# Reading a nanobody interface through its side chains

The target is dTDP-4-dehydrorhamnose 3,5-epimerase from Gammaproteobacteria.

Target sequence: MAGIDLPFVQDNHSRSSESVLRVLHFQKTKPQGKLVRVVRGEVFDAIVDIRKGSSTYGQWIGVTLSEENKSQLWVSPRLAHGFAVLSDTADFEYKCKGYYDPSDEGGLIWNDPDVGVEWPTGIEPI

Starting nanobody, numbered sequentially along the chain: QVQLVESGGGSVQAGGSLRLSCAASGQTDYLQTMGWFRQAPGKEREGVAALRMISGRTYYADSVKGRFTVSLDNAKNTVYLQMNSLKPEDTALYYCAASWYASGEVLEPEEYDYWGQGTQVTVSA

This is the structural model for those sequences.
Amino acid sequence: MAGIDLPFVQDNHSRSSESVLRVLHFQKTKPQGKLVRVVRGEVFDAIVDIRKGSSTYGQWIGVTLSEENKSQLWVSPRLAHGFAVLSDTADFEYKCKGYYDPSDEGGLIWNDPDVGVEWPTGIEPI
Amino acid sequence: QVQLVESGGGSVQAGGSLRLSCAASGQTDYLQTMGWFRQAPGKEREGVAALRMISGRTYYADSVKGRFTVSLDNAKNTVYLQMNSLKPEDTALYYCAASWYASGEVLEPEEYDYWGQGTQVTVSA
Repeated sequence: MAGIDLPFVQDNHSRSSESVLRVLHFQKTKPQGKLVRVVRGEVFDAIVDIRKGSSTYGQWIGVTLSEENKSQLWVSPRLAHGFAVLSDTADFEYKCKGYYDPSDEGGLIWNDPDVGVEWPTGIEPI
Repeated sequence: QVQLVESGGGSVQAGGSLRLSCAASGQTDYLQTMGWFRQAPGKEREGVAALRMISGRTYYADSVKGRFTVSLDNAKNTVYLQMNSLKPEDTALYYCAASWYASGEVLEPEEYDYWGQGTQVTVSA
């Protein structure tokens, strides 16, 4: 695993249908890093830098992950993360540094005008 | 946990000015919005002004546009509400609020996770 120094503590596999999440998520006090890949289907992943004081504060990037391109995305701790499933369904595999705590979650609405993520067209939020 | 403490309320004659302060403490690093709300006797709590932390964008209820200004001092984790040209209908208990969630509905009370105890503003005719 190139560029990853810390131990992963969780492995996850999940399946999602065509949609975009309504919220880009982050953890407030227990930040979590994620290594994400798509094992079936295609997704557009977006991450937003919400670290106050960062040189890229408020900026976003989008990356298409698919079974065909085999790309992986490292979502650094303290970044907000969301995705749009572009295929009918998609199967994710992801490894986490730090455990997920749903009570520690904050978020940004997917179409936040102050961030301006450019999502692929025709996708309905969920 | 986030705690919000308002100050700066008081009594003033119509046409006067007041400046409210809201000091935030605790786990404030990733707050997404902070805002000011008010509640007059017998009325529902309503949004007055809000600030989106990531961009500095400000939002105002139509009733206060041009008269009120919300601002942020990041070093002190303090949000201010400068209220000018005050009218008797501005009389209310003013609350500071904050959220870890950002949506397009920044003047809606339901968006906010944390609330202060309020500071009274009274505007005499």

Every structure and binding effect described here comes from computation, and none has been measured.

## 1. Position 29

The first mutant has asparagine in place of the binder's Asp29, a CDR1 residue that only grazes target Lys52. The substitution is predicted to be tolerated, and the starting design remains the incumbent. Asn29 finds no lasting partner, so the lost charge probably contributed little.

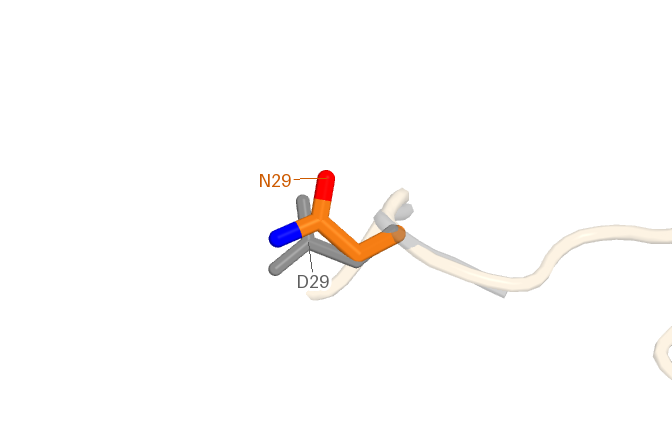
Asparagine in place of Asp29, with the old side chain gray and the new one orange; target residues, blue in these close-ups, are too distant to appear here. Dashes in these pictures mark polar contacts in a single prediction; the text goes by what most predictions agree on, which may be fewer bonds.

## 2. Position 57

In CDR2, tyrosine goes in place of Arg57, which lies against target Asp114 and forms a salt bridge with it. This is predicted to diminish binding, so arginine stays. The mutant cannot be placed reliably on the target, but a rigid, neutral ring plausibly suits this acidic loop less than a flexible cation does.

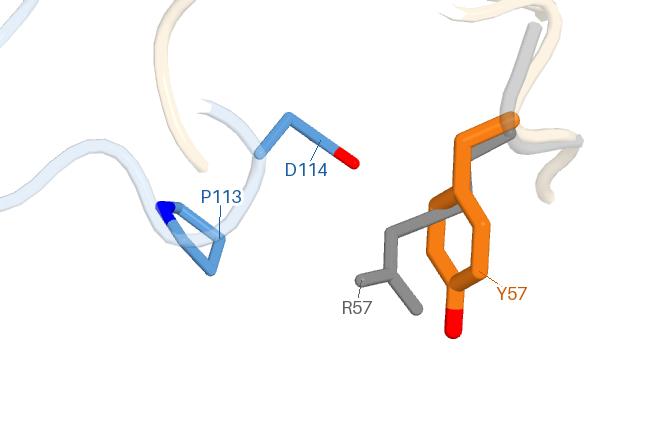
Tyrosine in place of Arg57, overlaid on the earlier design's pose near target Pro113 and Asp114.

## 3. Position 32

This mutant carries tyrosine in place of Gln32, a CDR1 residue resting on target Phe26 and Leu108. The change is predicted to be damaging and is dropped. Its binding geometry is uncertain, though the site may need a slender, flexible side chain despite its hydrophobic neighbors.

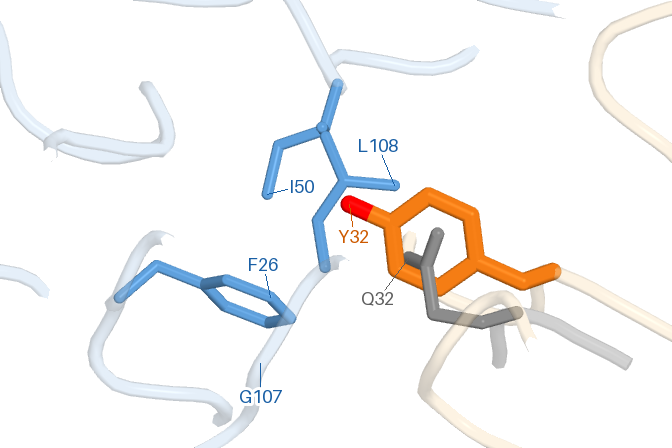
Tyrosine in place of Gln32, beside target Phe26, Ile50 and Leu108.

## 4. Position 103

The binder's CDR3 receives methionine in place of Ser103, which touches target Ile109. Methionine is predicted to boost binding, and this mutant becomes the incumbent. Met103 keeps Ile109 and also reaches target Val23, while binder Tyr30 gains contact with target Lys28. The longer, nonpolar side chain likely covers hydrophobic surface that serine leaves exposed.

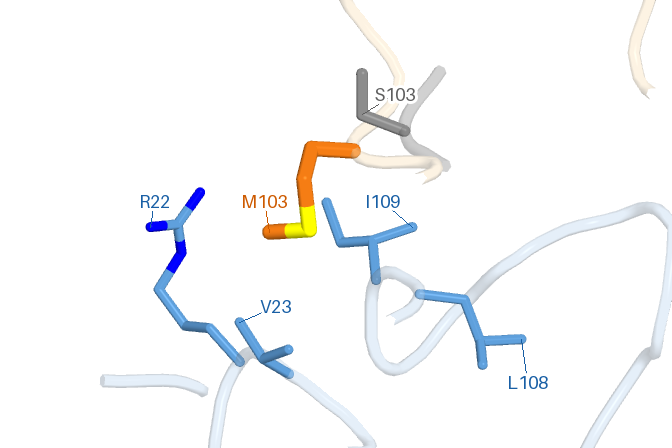
Methionine in place of Ser103, with target Val23, Leu108 and Ile109.

## 5. Position 32

Here isoleucine stands in place of the binder's Gln32, which in the incumbent leans on target Phe26. The substitution is predicted to be severely damaging, and glutamine is retained. No dependable pose emerges. Like tyrosine, branched isoleucine may fit poorly where glutamine can bend, and it also lacks the polar amide.

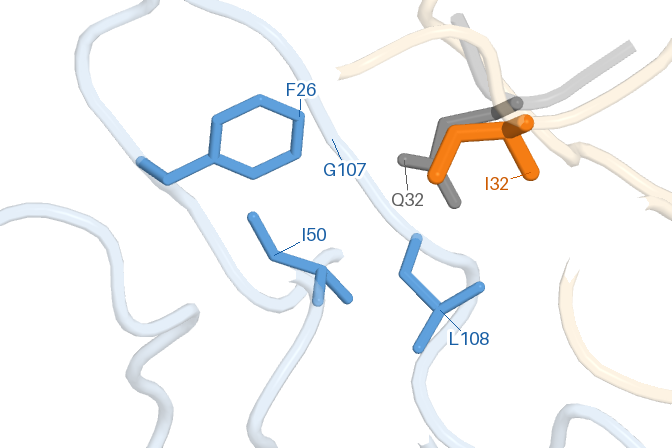
Isoleucine in place of Gln32, near target Phe26, Ile50 and Leu108.

## 6. Position 53

Proline goes in place of Met53, a CDR2 residue that brushes target Lys52 and Tyr57. The mutant is predicted to be advantageous and takes over as incumbent. Pro53 makes equally faint contact, but binder Ile54 gains a backbone hydrogen bond to target Tyr57, and binder Gln32 regains target Leu108. Proline restricts the backbone, so it may help by holding the loop in a useful shape.

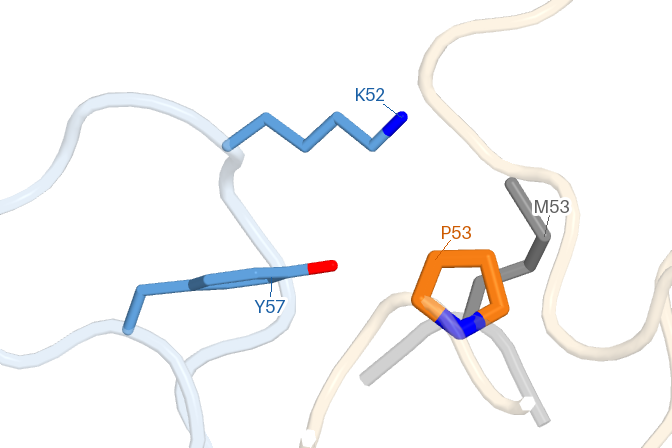
Proline in place of Met53, near target Lys52 and Tyr57.

## 7. Positions 52, 53 and 57

CDR2 takes glycine in place of Arg52, threonine in place of Pro53 and isoleucine in place of Arg57. Arg52 forms salt bridges with target Asp112 and Asp114, Pro53 skims target Lys52 and Tyr57, and Arg57 rests on Asp114.

Together these are predicted to diminish binding greatly, and none is kept. The pose is too uncertain to interpret. Removing positive charge opposite the aspartates and loosening the loop could both hurt, but their effects cannot be separated.

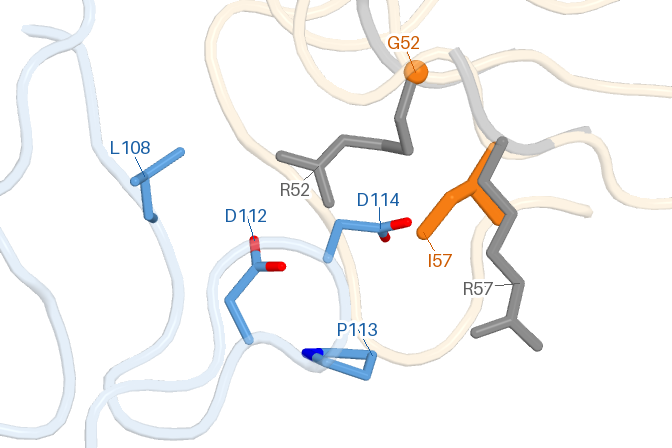
Glycine in place of Arg52 and isoleucine in place of Arg57, overlaid on the earlier pose near target Asp112, Pro113 and Asp114.

## 8. Positions 57, 101 and 103

This mutant has serine in place of Arg57, serine in place of Tyr101 and glutamine in place of Met103. On the target, Arg57 touches Asp114, Tyr101 lies along Glu105 to Gly107 and hydrogen-bonds to Glu105, and Met103 covers Val23 and Ile109.

The combination is predicted to be damaging, leaving the incumbent in place. Ser57 hydrogen-bonds to Asp114 and Ser101 to the Gly107 backbone, while Gln103 retains only Val23. Binder Trp100 also loses its backbone bond to Gly107. The new polar contacts apparently fail to repay these combined losses.

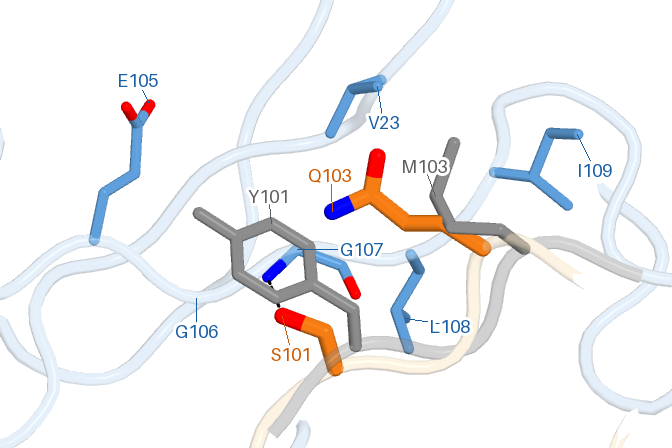
Serine in place of Tyr101 and glutamine in place of Met103, with target Val23 and Glu105 to Ile109.

## 9. Positions 32, 100 and 101

The binder now gets phenylalanine in place of Gln32, tyrosine in place of Trp100 and serine in place of Tyr101. Gln32 contacts target Phe26 and Leu108, Trp100 touches target Lys28 and pairs its backbone with Gly107, and Tyr101 covers Glu105 to Gly107.

Predicted to be highly damaging, the set is discarded. No trustworthy placement is found. Position 32 is a suspect given its earlier substitutions, although this mutant does not isolate it.

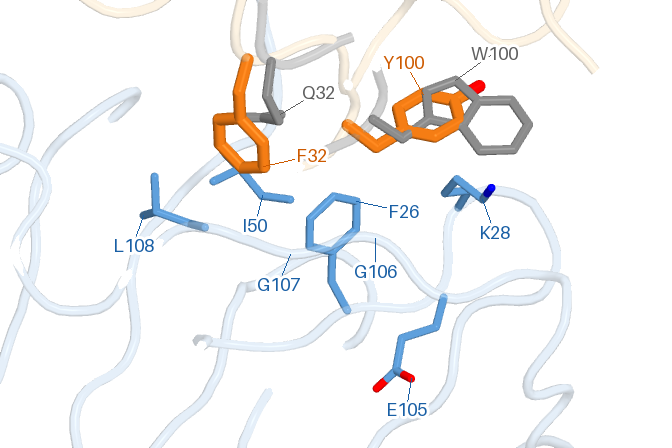
Phenylalanine in place of Gln32 and tyrosine in place of Trp100, near target Phe26, Lys28, Gly107 and Leu108.

## 10. Positions 30, 52 and 101

Phenylalanine goes in place of both Tyr30 and Tyr101, and lysine in place of Arg52. Binder Tyr30 lies against target Phe26, Lys28, Ile50 and Arg78, hydrogen-bonding to Arg78 and the Lys28 backbone. Arg52 pairs with target Asp112 and Asp114, and Tyr101 hydrogen-bonds to target Glu105.

These conservative substitutions are predicted to diminish binding sharply, so the incumbent stands. Both phenylalanines lose the hydrogen bonds, and Phe30 also loses Ile50. The binder's Lys52 keeps the salt bridges but no longer nestles against Asp114. Preserving rings and charge seems insufficient, though no single loss can be blamed.

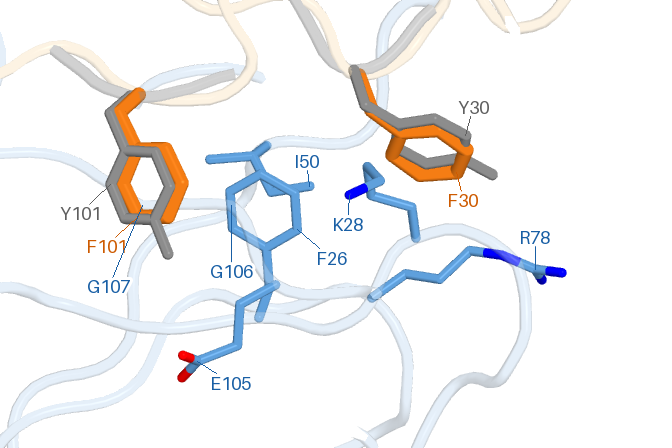
Phenylalanine in place of Tyr30 and Tyr101, with target Phe26, Lys28, Arg78 and Glu105 to Gly107.

## 11. Position 101

Arginine is tried in place of the binder's Tyr101, whose ring runs along target Glu105 to Gly107. It is predicted to be tolerated, without displacing the incumbent. Arg101 hardly reaches Gly107 and forms no salt bridge with Glu105, while binder Tyr30 trades target Lys28 for Arg51. The contacts do not explain the unchanged outcome, but tyrosine appears dispensable here.

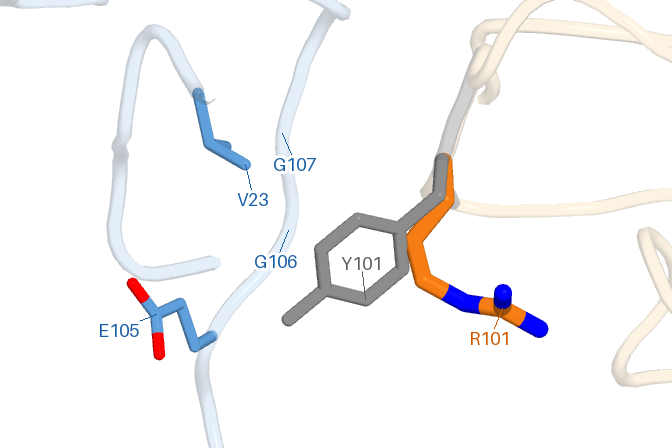
Arginine in place of Tyr101, near target Val23 and Glu105 to Gly107.

## 12. Positions 53, 59 and 102

This mutant combines phenylalanine in place of Pro53, arginine in place of Tyr59 and aspartate in place of Ala102. Pro53 sits at the edge of target Lys52 and Tyr57, Tyr59 hydrogen-bonds to target Asp114, and Ala102 makes backbone bonds with target Gly107 and Ile109.

The trio is predicted to be damaging and is set aside. Phe53 meets Lys52 and binder Ile54 gains target Leu108, but Arg59 finds no stable partner, and binder Arg52 and Ser55 each lose some hold on Asp114. Asp102 keeps the backbone bonds while approaching target Asp112. Charge repulsion and a frayed network around Asp114 may both contribute.

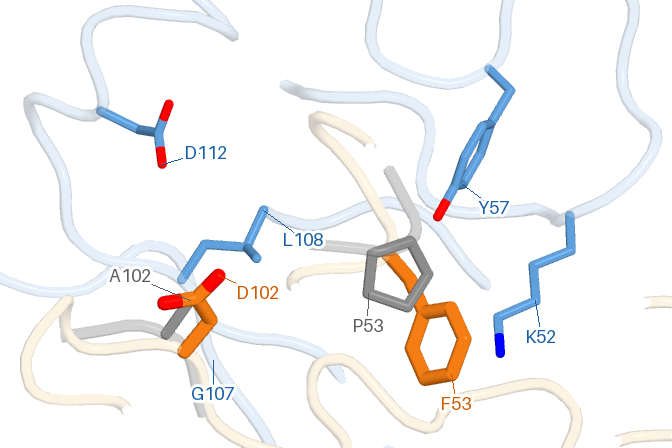
Aspartate in place of Ala102 and phenylalanine in place of Pro53, with target Lys52, Tyr57, Gly107 and Asp112.

## 13. Positions 29, 100 and 101

The binder receives tryptophan in place of Asp29, serine in place of Trp100 and tryptophan in place of Tyr101. On the target, Asp29 grazes Ile50 and Lys52, Trp100 touches Lys28 and the Gly107 backbone, and Tyr101 spans Glu105 to Gly107.

This combination is predicted to boost binding and becomes the incumbent. Trp29 settles against target Lys28, Ile50, Arg51 and Arg78, with a backbone bond to Lys52. Ser100 preserves the bond to Gly107, and Trp101 adds target His25 but gives up the hydrogen bond to Glu105.

Elsewhere, binder Gln32 gains target Ile50, and Ala102 and Met103 gain Leu108, while binder Tyr30 releases target Arg78 and Gln27 releases Thr29. Broader packing probably outweighs the losses, but the credit belongs to the set.

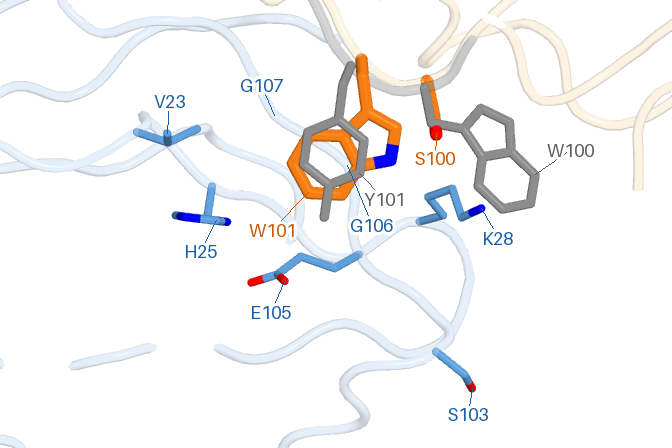
Tryptophan in place of Tyr101 and serine in place of Trp100, with target His25, Lys28 and Glu105 to Gly107.

## 14. Position 102

Valine stands in place of the binder's Ala102, which touches target Leu108 and makes backbone bonds with Gly107 and Ile109. Little change in binding is predicted, so alanine stays. Val102 preserves these contacts, binder Trp101 gains a hydrogen bond to the target's Glu105 backbone, and Gln32 loses target Ile50. This position likely works mainly through its backbone.

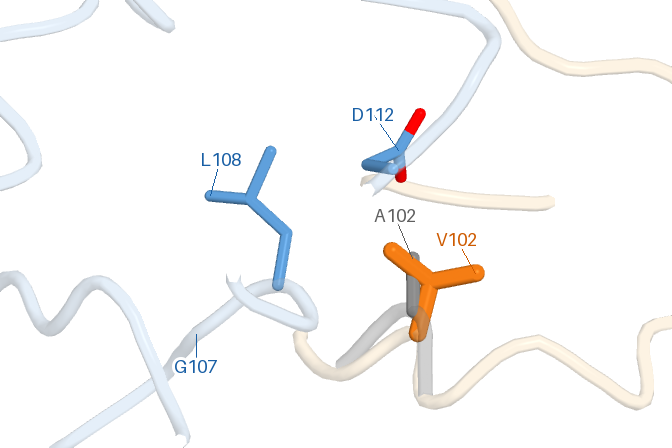
Valine in place of Ala102, beside target Gly107, Leu108 and Asp112.

## 15. Position 54

In CDR2, tryptophan goes in place of Ile54, which sits among target Ile50, Tyr57, Gly58 and Val115 and makes a backbone hydrogen bond to Tyr57. The substitution is predicted to be very damaging and is not kept. Trp54 retains those neighbors and adds Leu108, but the hydrogen bond disappears. The large ring may crowd the site and displace the loop.

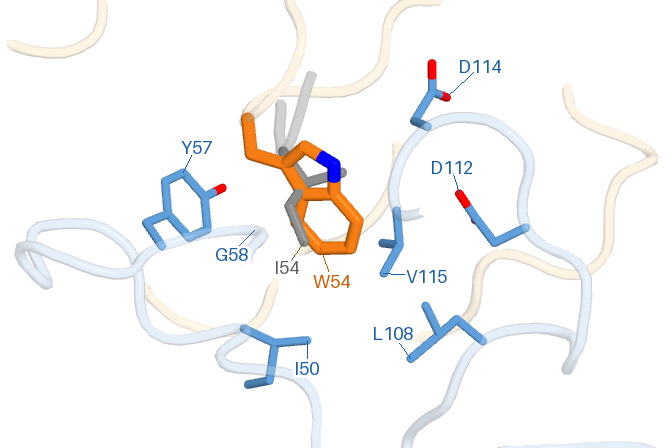
Tryptophan in place of Ile54, among target Ile50, Tyr57, Gly58, Leu108 and Val115.

## What the predictions favor

The best design is mutant 13, which carries Trp29, Pro53, Ser100, Trp101 and Met103. Its interface is modelled with confidence, and it is predicted to bind far better than the starting nanobody.

Final sequence: QVQLVESGGGSVQAGGSLRLSCAASGQTWYLQTMGWFRQAPGKEREGVAALRPISGRTYYADSVKGRFTVSLDNAKNTVYLQMNSLKPEDTALYYCAASSWAMGEVLEPEEYDYWGQGTQVTVSA

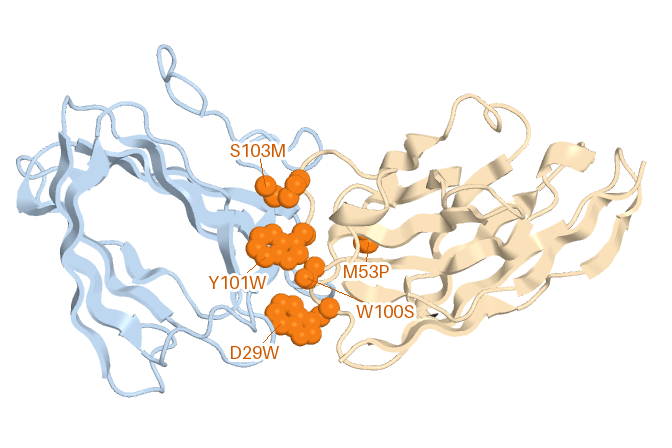
The final complex, with the target pale blue, the binder pale orange and side chains that differ from the start as orange spheres.

Along the target's Gly107 to Ile109 stretch, the predictions favor backbone pairing through binder positions 100 and 102, with a small, uncharged side chain at 102. A long nonpolar residue at 103 suits target Val23 and Ile109. Tryptophans at 29 and 101 are favored as a set with Ser100, covering the target's Ile50 region and its surface from His25 to Gly107. Binder Tyr30 and Gln32 rest on target Phe26.

Opposite target Asp112 and Asp114, the favored arrangement is arginine at binder positions 52 and 57, with hydroxyl groups at 55 and 59. Proline at 53 and a compact hydrophobic residue at 54 complete that loop. The predictions argue against aromatic or branched residues at 32, tryptophan at 54 and tyrosine at 57. More tentatively, they discourage stripping positive charge from CDR2 or placing an acidic side chain near target Asp112.